Editing an antibody against a CUB domain

The target was a CUB domain of human CUB and sushi domain-containing protein 1.

Target sequence: CGGLVQGPNGTIESPGFPHGYPNYANCTWIIITGERNRIQLSFHTFALEEDFDILSVYDGQPQQGNLKVRLSGFQLPSSIVSTGSILTLWFTTDFAVSAQGFKALYEVL

Starting antibody Fv, with each chain numbered sequentially: VH: QVQLQQSGAELVKPGASVKLSCKASGYTFTYRSMNWVRQRPEQGLEWIGWIKPRYGRIQYNEKFKGKATLTTDTSSSTAYMQLSRLTSEDSAVYFCARFGGTGELAYWGQGTLVTVSA VL: DIVMTQSPATLSVTPGDRVSLSCRASQSIDDKLHWYQQKSHESPRLLIKYAFERASGIPSRFSGSGSGSDFTLSINSVEPEDVGVYYCQNMYDKSTTFGAGTKLELK

In silico complex, binder last:
Amino acid sequence: CGGLVQGPNGTIESPGFPHGYPNYANCTWIIITGERNRIQLSFHTFALEEDFDILSVYDGQPQQGNLKVRLSGFQLPSSIVSTGSILTLWFTTDFAVSAQGFKALYEVL
Amino acid sequence: QVQLQQSGAELVKPGASVKLSCKASGYTFTYRSMNWVRQRPEQGLEWIGWIKPRYGRIQYNEKFKGKATLTTDTSSSTAYMQLSRLTSEDSAVYFCARFGGTGELAYWGQGTLVTVSA
Amino acid sequence: DIVMTQSPATLSVTPGDRVSLSCRASQSIDDKLHWYQQKSHESPRLLIKYAFERASGIPSRFSGSGSGSDFTLSINSVEPEDVGVYYCQNMYDKSTTFGAGTKLELK
Repeated sequence: CGGLVQGPNGTIESPGFPHGYPNYANCTWIIITGERNRIQLSFHTFALEEDFDILSVYDGQPQQGNLKVRLSGFQLPSSIVSTGSILTLWFTTDFAVSAQGFKALYEVL
Repeated sequence: QVQLQQSGAELVKPGASVKLSCKASGYTFTYRSMNWVRQRPEQGLEWIGWIKPRYGRIQYNEKFKGKATLTTDTSSSTAYMQLSRLTSEDSAVYFCARFGGTGELAYWGQGTLVTVSA
Repeated sequence: DIVMTQSPATLSVTPGDRVSLSCRASQSIDDKLHWYQQKSHESPRLLIKYAFERASGIPSRFSGSGSGSDFTLSINSVEPEDVGVYYCQNMYDKSTTFGAGTKLELK
């Protein structure tokens, strides 16, 4: 799961979506676009076991200083816009599958 | 603002049971798990368990299975913990604490002192 | 079960000192480590979540670092009001554990 993501738009789904994500998932997606472009990330579906299964969104490379938000739970998150040409998603789950997962949409601005 | 108001101090005899309450306000009660934490005199924090009010799922620290029973009343936004078969080892302050939504214990009640005395 | 080991057990300091408190997990917990402060006769208070993110209202002199199994809470310049016990907590699985705590006291 995870990998480099390119193109003017696309989707990113948790592994196993929509039938549930696996235990001990550790997935990283790096969305890269051209210079001077930005990335908008929005969510079609979002259902993670709250408090334990986390989607972390970084504005740029996945470094501590770039963290924009940590997401969990069953409420659809607000859209996220990067400040530059890279947006990183890091998805981790614990030892039990408990929810449908997420489907995210990105678009280059 | 999130507030967790716990019930008052309890003085009980060995062998008895006690039911502690934690009334929540300032958020939608069913959206967040409630944790319970024990602190015995001059000792550290011990996690007892959490309960998700939305669908009643519970996780206990194995140490407290059979000792603690977690329930909720969603109509009153109140979480409960019953402690059974009390001994002097159960004398402690008991906190309720709510996750912030990503697993950190962001909000804490004031604690309830339970004293088990013969 | 994941065991959280905090050191030192007690740290005596002078106001203005830079201090570091250690927390080690018995296995990797990624960044799922949180720090709490408990002052005498008070409830615990969240200081740092996810190893490095200061909670709301926490002074900038507090910072956290580390990942995997080794974590550090730093206080850049200790203030007298920082006296208390500091606990780390893992949240790697649906069960959680606290360290035994580090007591911070003034000389």

All structures and binding effects described here were predicted by a model, and none was measured in an experiment.

The first design carried heavy G101S and ranked far lower than the starting antibody, which served as the template. Heavy G101, in CDR-H3, had used its backbone to hydrogen bond with both the backbone and the side chain of the target's D51. With serine there, the model could not place the antibody with confidence. Glycine allows close approaches and backbone angles that other residues find difficult, so even a small side chain may have disturbed this fit.

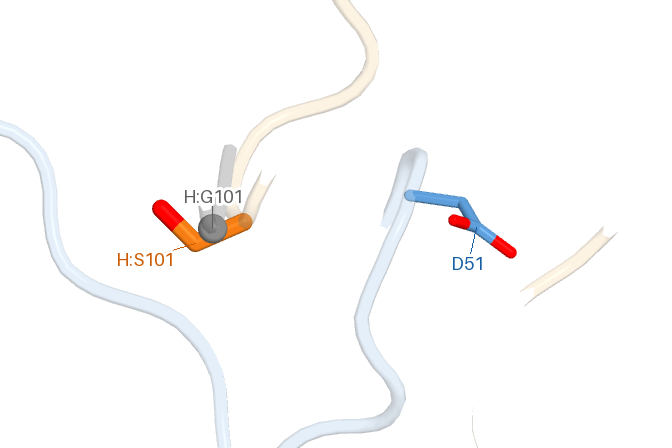
Heavy G101S beside the target's D51, with the old side chain in gray, the new one in orange and target residues in blue. Only one of the repeated predictions is pictured each time, with dashes for its possible hydrogen bonds; the text counts only contacts that most of the models share.

For heavy G101T + light Y50L, the predicted effect was strongly negative. The edits replaced the glycine that bonded to the target's D51 and a CDR-L2 ring that lay against the target's R70, and no reliable complex emerged. Threonine may have crowded the loop as serine appeared to, but its share could not be separated from that of the leucine.

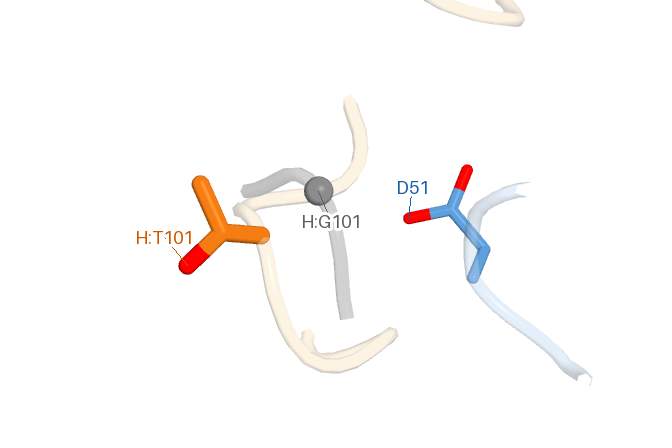
Heavy G101T overlaid on the template's pose, near the target's D51.

Heavy R57K + light D93T ranked about level with the template and was not kept. In CDR-H2, heavy R57 had formed a salt bridge with the target's E49, whereas the lysine rested against the target's V97. In CDR-L3, light D93 had packed against the target's F95, which the threonine only grazed. Heavy K52 added packing with the target's E49. Either the lost contacts mattered little or the new ones made up for them.

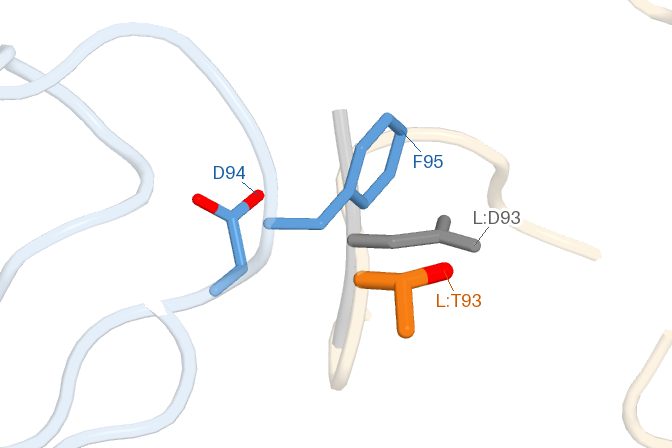
Light D93T with the target's D94 and F95.

With heavy Y31K + light Y50I, the antibody was much less likely to bind, by the model. Heavy Y31, in CDR-H1, had only brushed the target's E50 and Q75, while light Y50 had packed against the target's R70. The variant had no dependable pose to inspect. A flat ring suits the flat charged group of arginine, so losing the ring at light 50 was a plausible cause, although neither edit was tried alone.

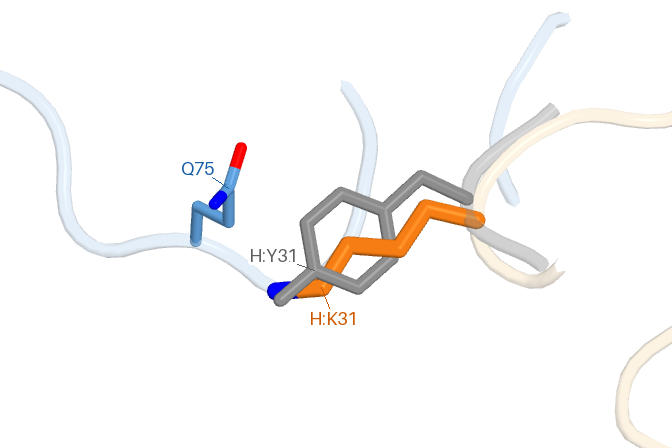
Heavy Y31K superimposed on the template's pose, with the target's Q75.

The single edit heavy F99I had a large negative predicted effect. This CDR-H3 phenylalanine had lain against the target's D51 and F52, and without it the model found no convincing way to dock the antibody. Isoleucine is also hydrophobic, but it is shorter and branches close to the backbone. The position therefore seemed to need the reach or shape of the ring.

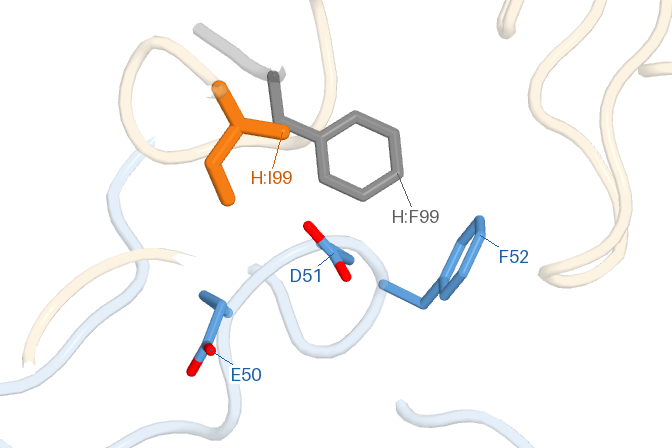
Heavy F99I next to the target's E50, D51 and F52.

Light M91L, in CDR-L3, ranked far higher and became the template. Methionine and leucine both packed against the target's F52, so the partner stayed the same. Elsewhere, heavy R32 gained a salt bridge with the target's E50, while heavy K52 lost its hydrogen bond to that residue's backbone. Light K94 exchanged packing against the target's D94 for a hydrogen bond to the backbone of the target's F95. Leucine is less flexible than methionine and may have given the target's ring a firmer seat, though the contacts did not fully explain so large a gain.

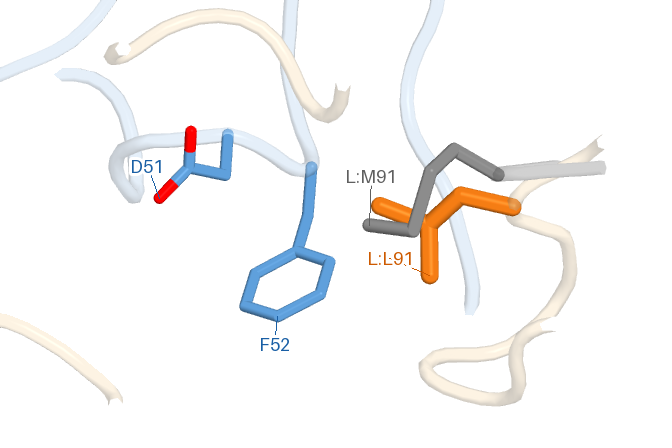
Light M91L with the target's D51 and F52.

Heavy G101N + light D31T ranked far below this new template. Besides the glycine at the target's D51, the design replaced a CDR-L1 aspartate that had formed a salt bridge with the target's R70 and leaned on its W90. The resulting complex was too uncertain to read. Either edit could have done harm, but serine, threonine and asparagine at heavy 101 had now all accompanied the same result, consistent with a need for glycine.

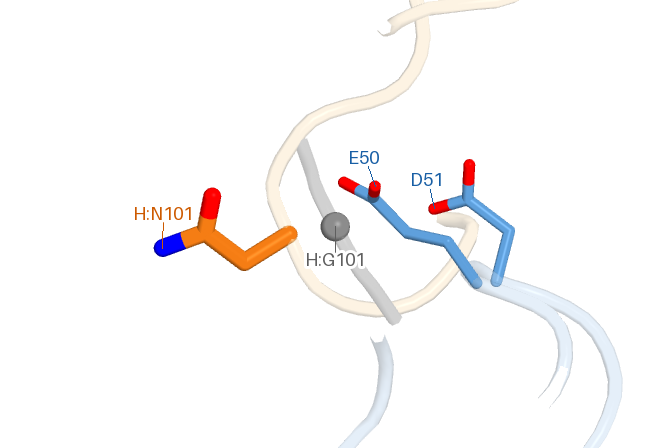
Heavy G101N overlaid on the template's pose, beside the target's E50 and D51.

The predicted effect of heavy S33R + light Y50F was positive, and both edits were carried forward. Heavy S33, in CDR-H1, had made no lasting contact. The arginine formed salt bridges with the target's E49 and D51, hydrogen bonded to the backbone of its E50 and packed against its F52. A long, positively charged side chain is a natural match for such an acidic loop. Light F50 kept the contact with the target's R70 and added the hydrophobic I54 of the target.

The neighbors adjusted too. Heavy G103 gained a backbone-to-backbone hydrogen bond with the target's D51, while heavy G101 and T102 each gave up a bond to that residue, and heavy F99 left the target's F52. The backbone of light D93 gained a bond to the target's D94. The arginine made the more conspicuous contacts, but the improvement could be credited only to the pair.

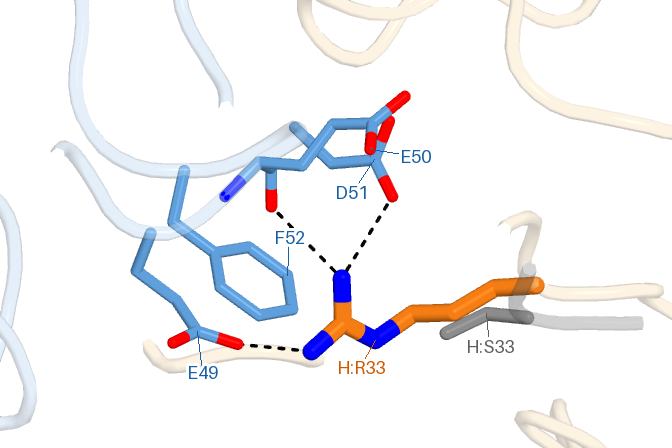
Heavy S33R among the target's E49, E50, D51 and F52.

Light K94R, in CDR-L3, was predicted to be roughly neutral, so the template stood. The lysine had packed against the target's F52 and bonded through its backbone to the target's D94. Arginine touched the target's F52 and F95, made a salt bridge with its D94 and hydrogen bonded to its S98. However, heavy G103 lost its backbone bond with the target's D51, which may have offset these additions.

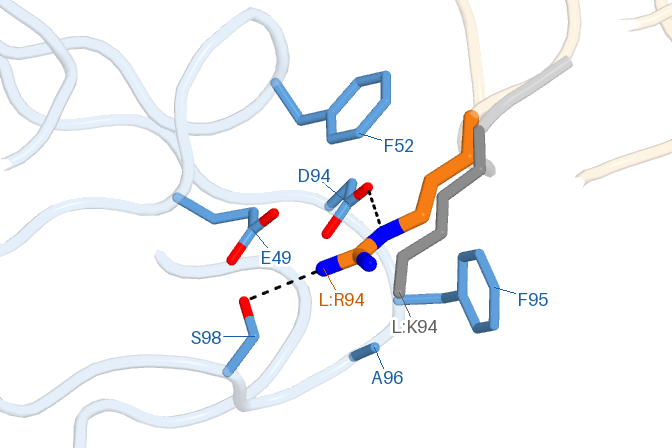
Light K94R with the target's E49, F52, D94, F95, A96 and S98.

By the model, light K32E + light F52Y made the antibody less likely to bind. Light K32, in CDR-L1, had hydrogen bonded to the target's T92, and the glutamate scarcely reached it. The new CDR-L2 tyrosine preserved packing against the target's Q64 and added a hydrogen bond to its R70. Meanwhile, the salt bridge to the target's E50 passed from heavy R32 to heavy K52. Reversing the charge beside the already acidic light D30 and D31 may have cost more than the tyrosine supplied.

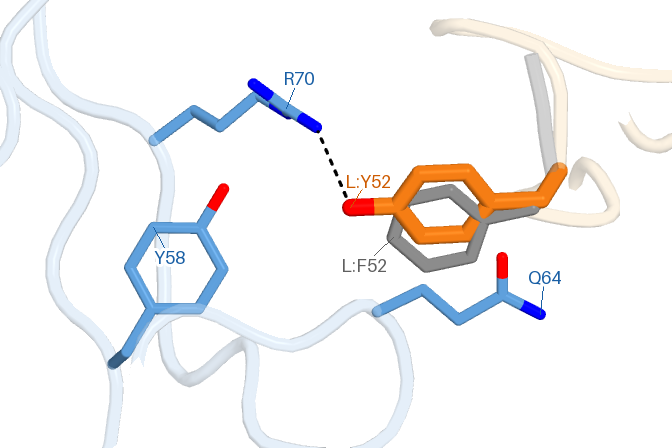
Light F52Y near the target's Y58, Q64 and R70.

Light D93G + light T96I, both in CDR-L3, ranked higher and gave the next template. Light D93 had hydrogen bonded to the target's Y24 and packed against its Y24 and F95, but it had also held a negative charge close to the target's D94. Glycine kept only the backbone hydrogen bond to that aspartate, and light L91 lost a contact with the target's D51. Relief of charge repulsion may have outweighed these losses. Neither residue at light 96 touched the target consistently, though an indirect contribution from isoleucine remained possible.

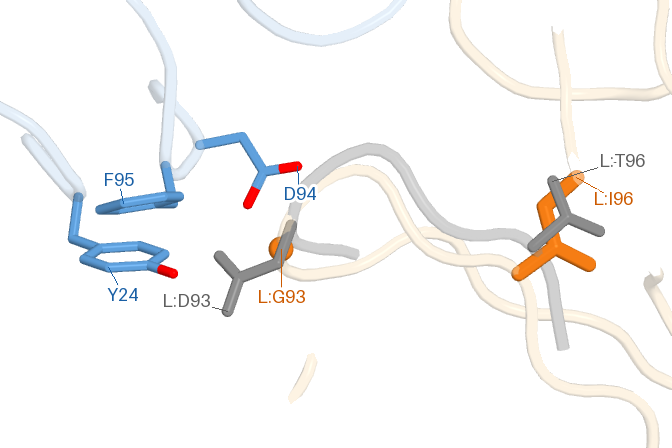
Light D93G + light T96I with the target's Y24, D94 and F95.

Heavy G103S had a negative predicted effect. The serine retained the CDR-H3 backbone bond with the target's D51, and heavy R57 even gained a salt bridge with the target's E49, so the contacts did not account for the decline. One possibility was that a side chain strained a loop conformation better suited to glycine.

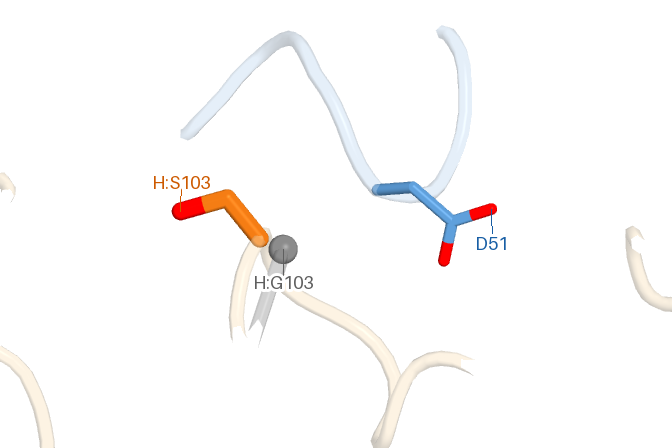
Heavy G103S beside the target's D51.

Light K94R was tried again on the current template, and this time it ranked lower. Here the lysine had packed against the target's F52, F95 and A96. Arginine kept only the first of these contacts and formed a salt bridge with the target's D94, while the backbone bonds from light 93 and 94 to that aspartate both disappeared. An edit that was neutral earlier had become costly, perhaps because the nearby CDR-L3 edits had changed how the loop sat.

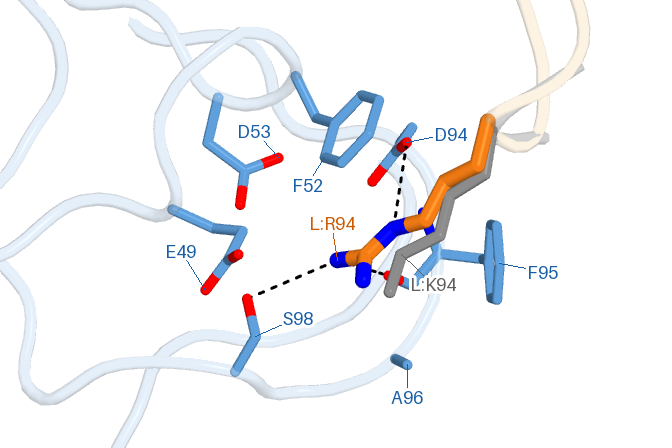
Light K94R with the target's E49, F52, D53, D94, F95, A96 and S98.

The design with heavy R57Q + light K94R was less likely to bind than the template, according to the model. Heavy R57 had only skimmed the target's V97, and glutamine found no regular partner. Light R94 packed against the target's F52 and F95 and bonded to the backbone of its V97, but lacked the lysine's contacts with the target's A96 and D94. Light Y92 also came away from the target's Y24. Since light K94R alone had lowered this template's rank, the glutamine was not necessarily at fault.

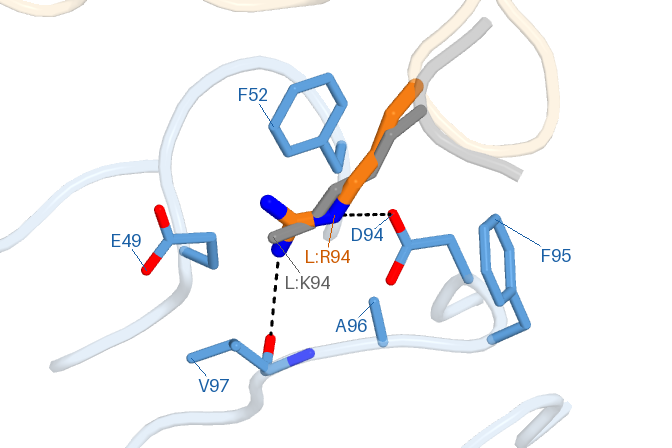
Light K94R near the target's E49, F52, D94, F95, A96 and V97.

For light F50Y + light L91F, the predicted effect was sharply negative. Tyrosine at light 50 held on to the target's R70 but lost its I54, and phenylalanine at light 91 touched the target's D51 as well as its F52. Heavy K52 and R57 gained salt bridges with the target's E49, and light E53 gained packing with the target's R70. In exchange, heavy G103 and light G93 lost their backbone bonds to the target, and light Y92 left the target's Y24. The bulkier ring at light 91 may have shifted the interface, although the two edits were not separated.

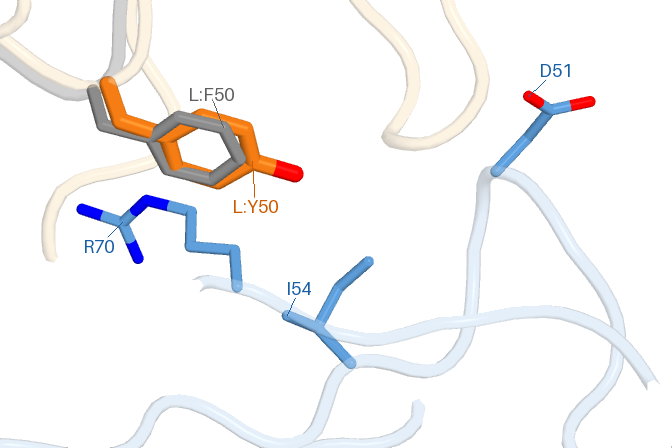
Light F50Y with the target's D51, I54 and R70.

Heavy R32H, in CDR-H1, left the rank essentially unchanged and was not adopted. Arginine had packed against the target's E50 and formed a salt bridge with it, whereas histidine offered a hydrogen bond. A polar contact appeared to be enough at this position.

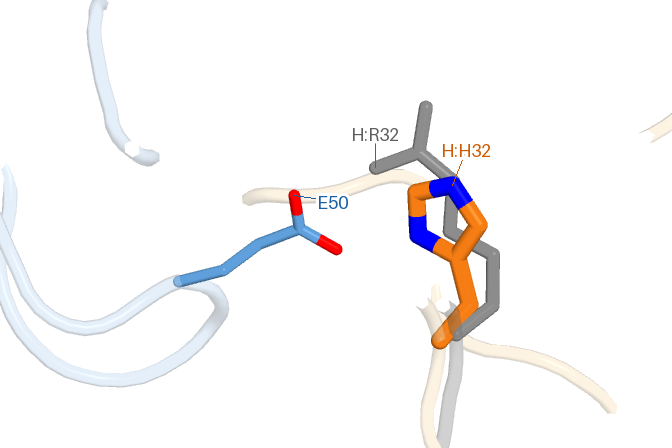
Heavy R32H beside the target's E50.

Heavy R33I + light K32T ranked far lower than the template. Isoleucine still packed against the target's F52 but could not replace the arginine's bonds to the target's E49, E50 and D51. The short threonine lost the lysine's hydrogen bond to the target's T92. Heavy R57, F99 and G101 recovered earlier contacts, while heavy G103 and light Y92 lost theirs with the target's D51 and Y24, respectively. Removing a positive charge from beside the acidic loop probably mattered, though the light edit may have contributed as well.

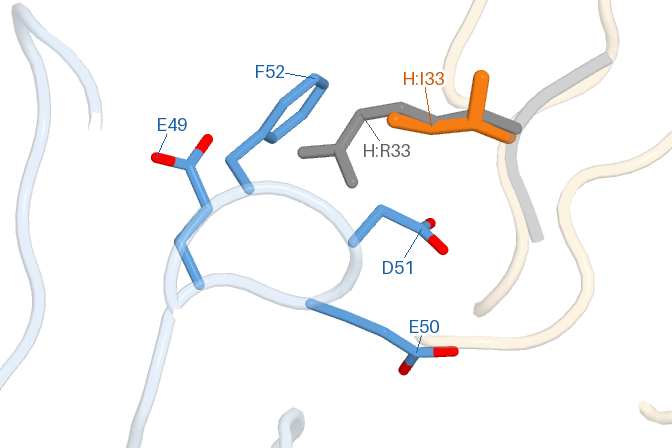
Heavy R33I with the target's E49, E50, D51 and F52.

The best design overall carried heavy S33R + light Y50F + light M91L + light D93G + light T96I. It ranked far higher than the starting antibody, and its interface was predicted with confidence.

Final sequence: VH: QVQLQQSGAELVKPGASVKLSCKASGYTFTYRRMNWVRQRPEQGLEWIGWIKPRYGRIQYNEKFKGKATLTTDTSSSTAYMQLSRLTSEDSAVYFCARFGGTGELAYWGQGTLVTVSA VL: DIVMTQSPATLSVTPGDRVSLSCRASQSIDDKLHWYQQKSHESPRLLIKFAFERASGIPSRFSGSGSGSDFTLSINSVEPEDVGVYYCQNLYGKSITFGAGTKLELK

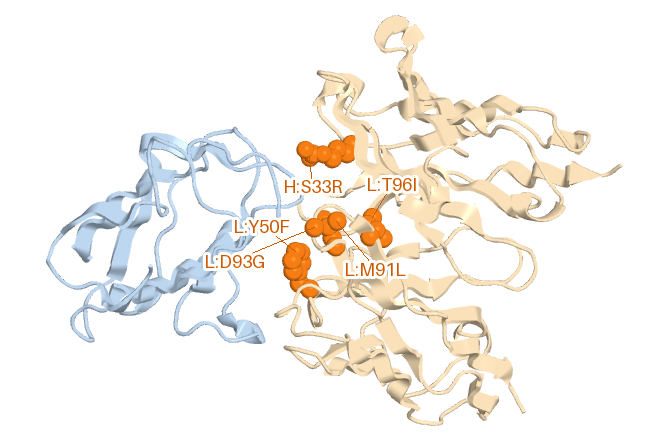
The whole final complex, with the target in pale blue, the antibody in pale orange and the side chains that differ from the start as orange spheres.

The predictions favored a binder that held the target's loop from E49 to F52 with charge, backbone hydrogen bonds and well-fitted hydrophobic side chains. That meant arginine at heavy 33, a polar partner for the target's E50 at heavy 32, phenylalanine at heavy 99, and glycines at heavy 101 and 103 against the target's D51. Heavy W50 and light L91 cradled the target's F52. On the target's strands, the favored design set light F50 against I54 and R70, acidic light D31 and E53 against R70, light D30 and D31 against W90, and light K32 against T92. Along the target's D94 to A96, it used glycine at light 93 and lysine at light 94, with isoleucine at light 96 making no steady contact.

The clearest things to avoid, by the model, were side chains at heavy 101 or 103, isoleucine in place of the ring at heavy 99, and arginine at light 94 in the final CDR-L3. Paired edits argued more tentatively against losing the ring at light 50, placing a ring at light 91, replacing heavy R33 or light K32, and keeping an acidic side chain beside the target's D94.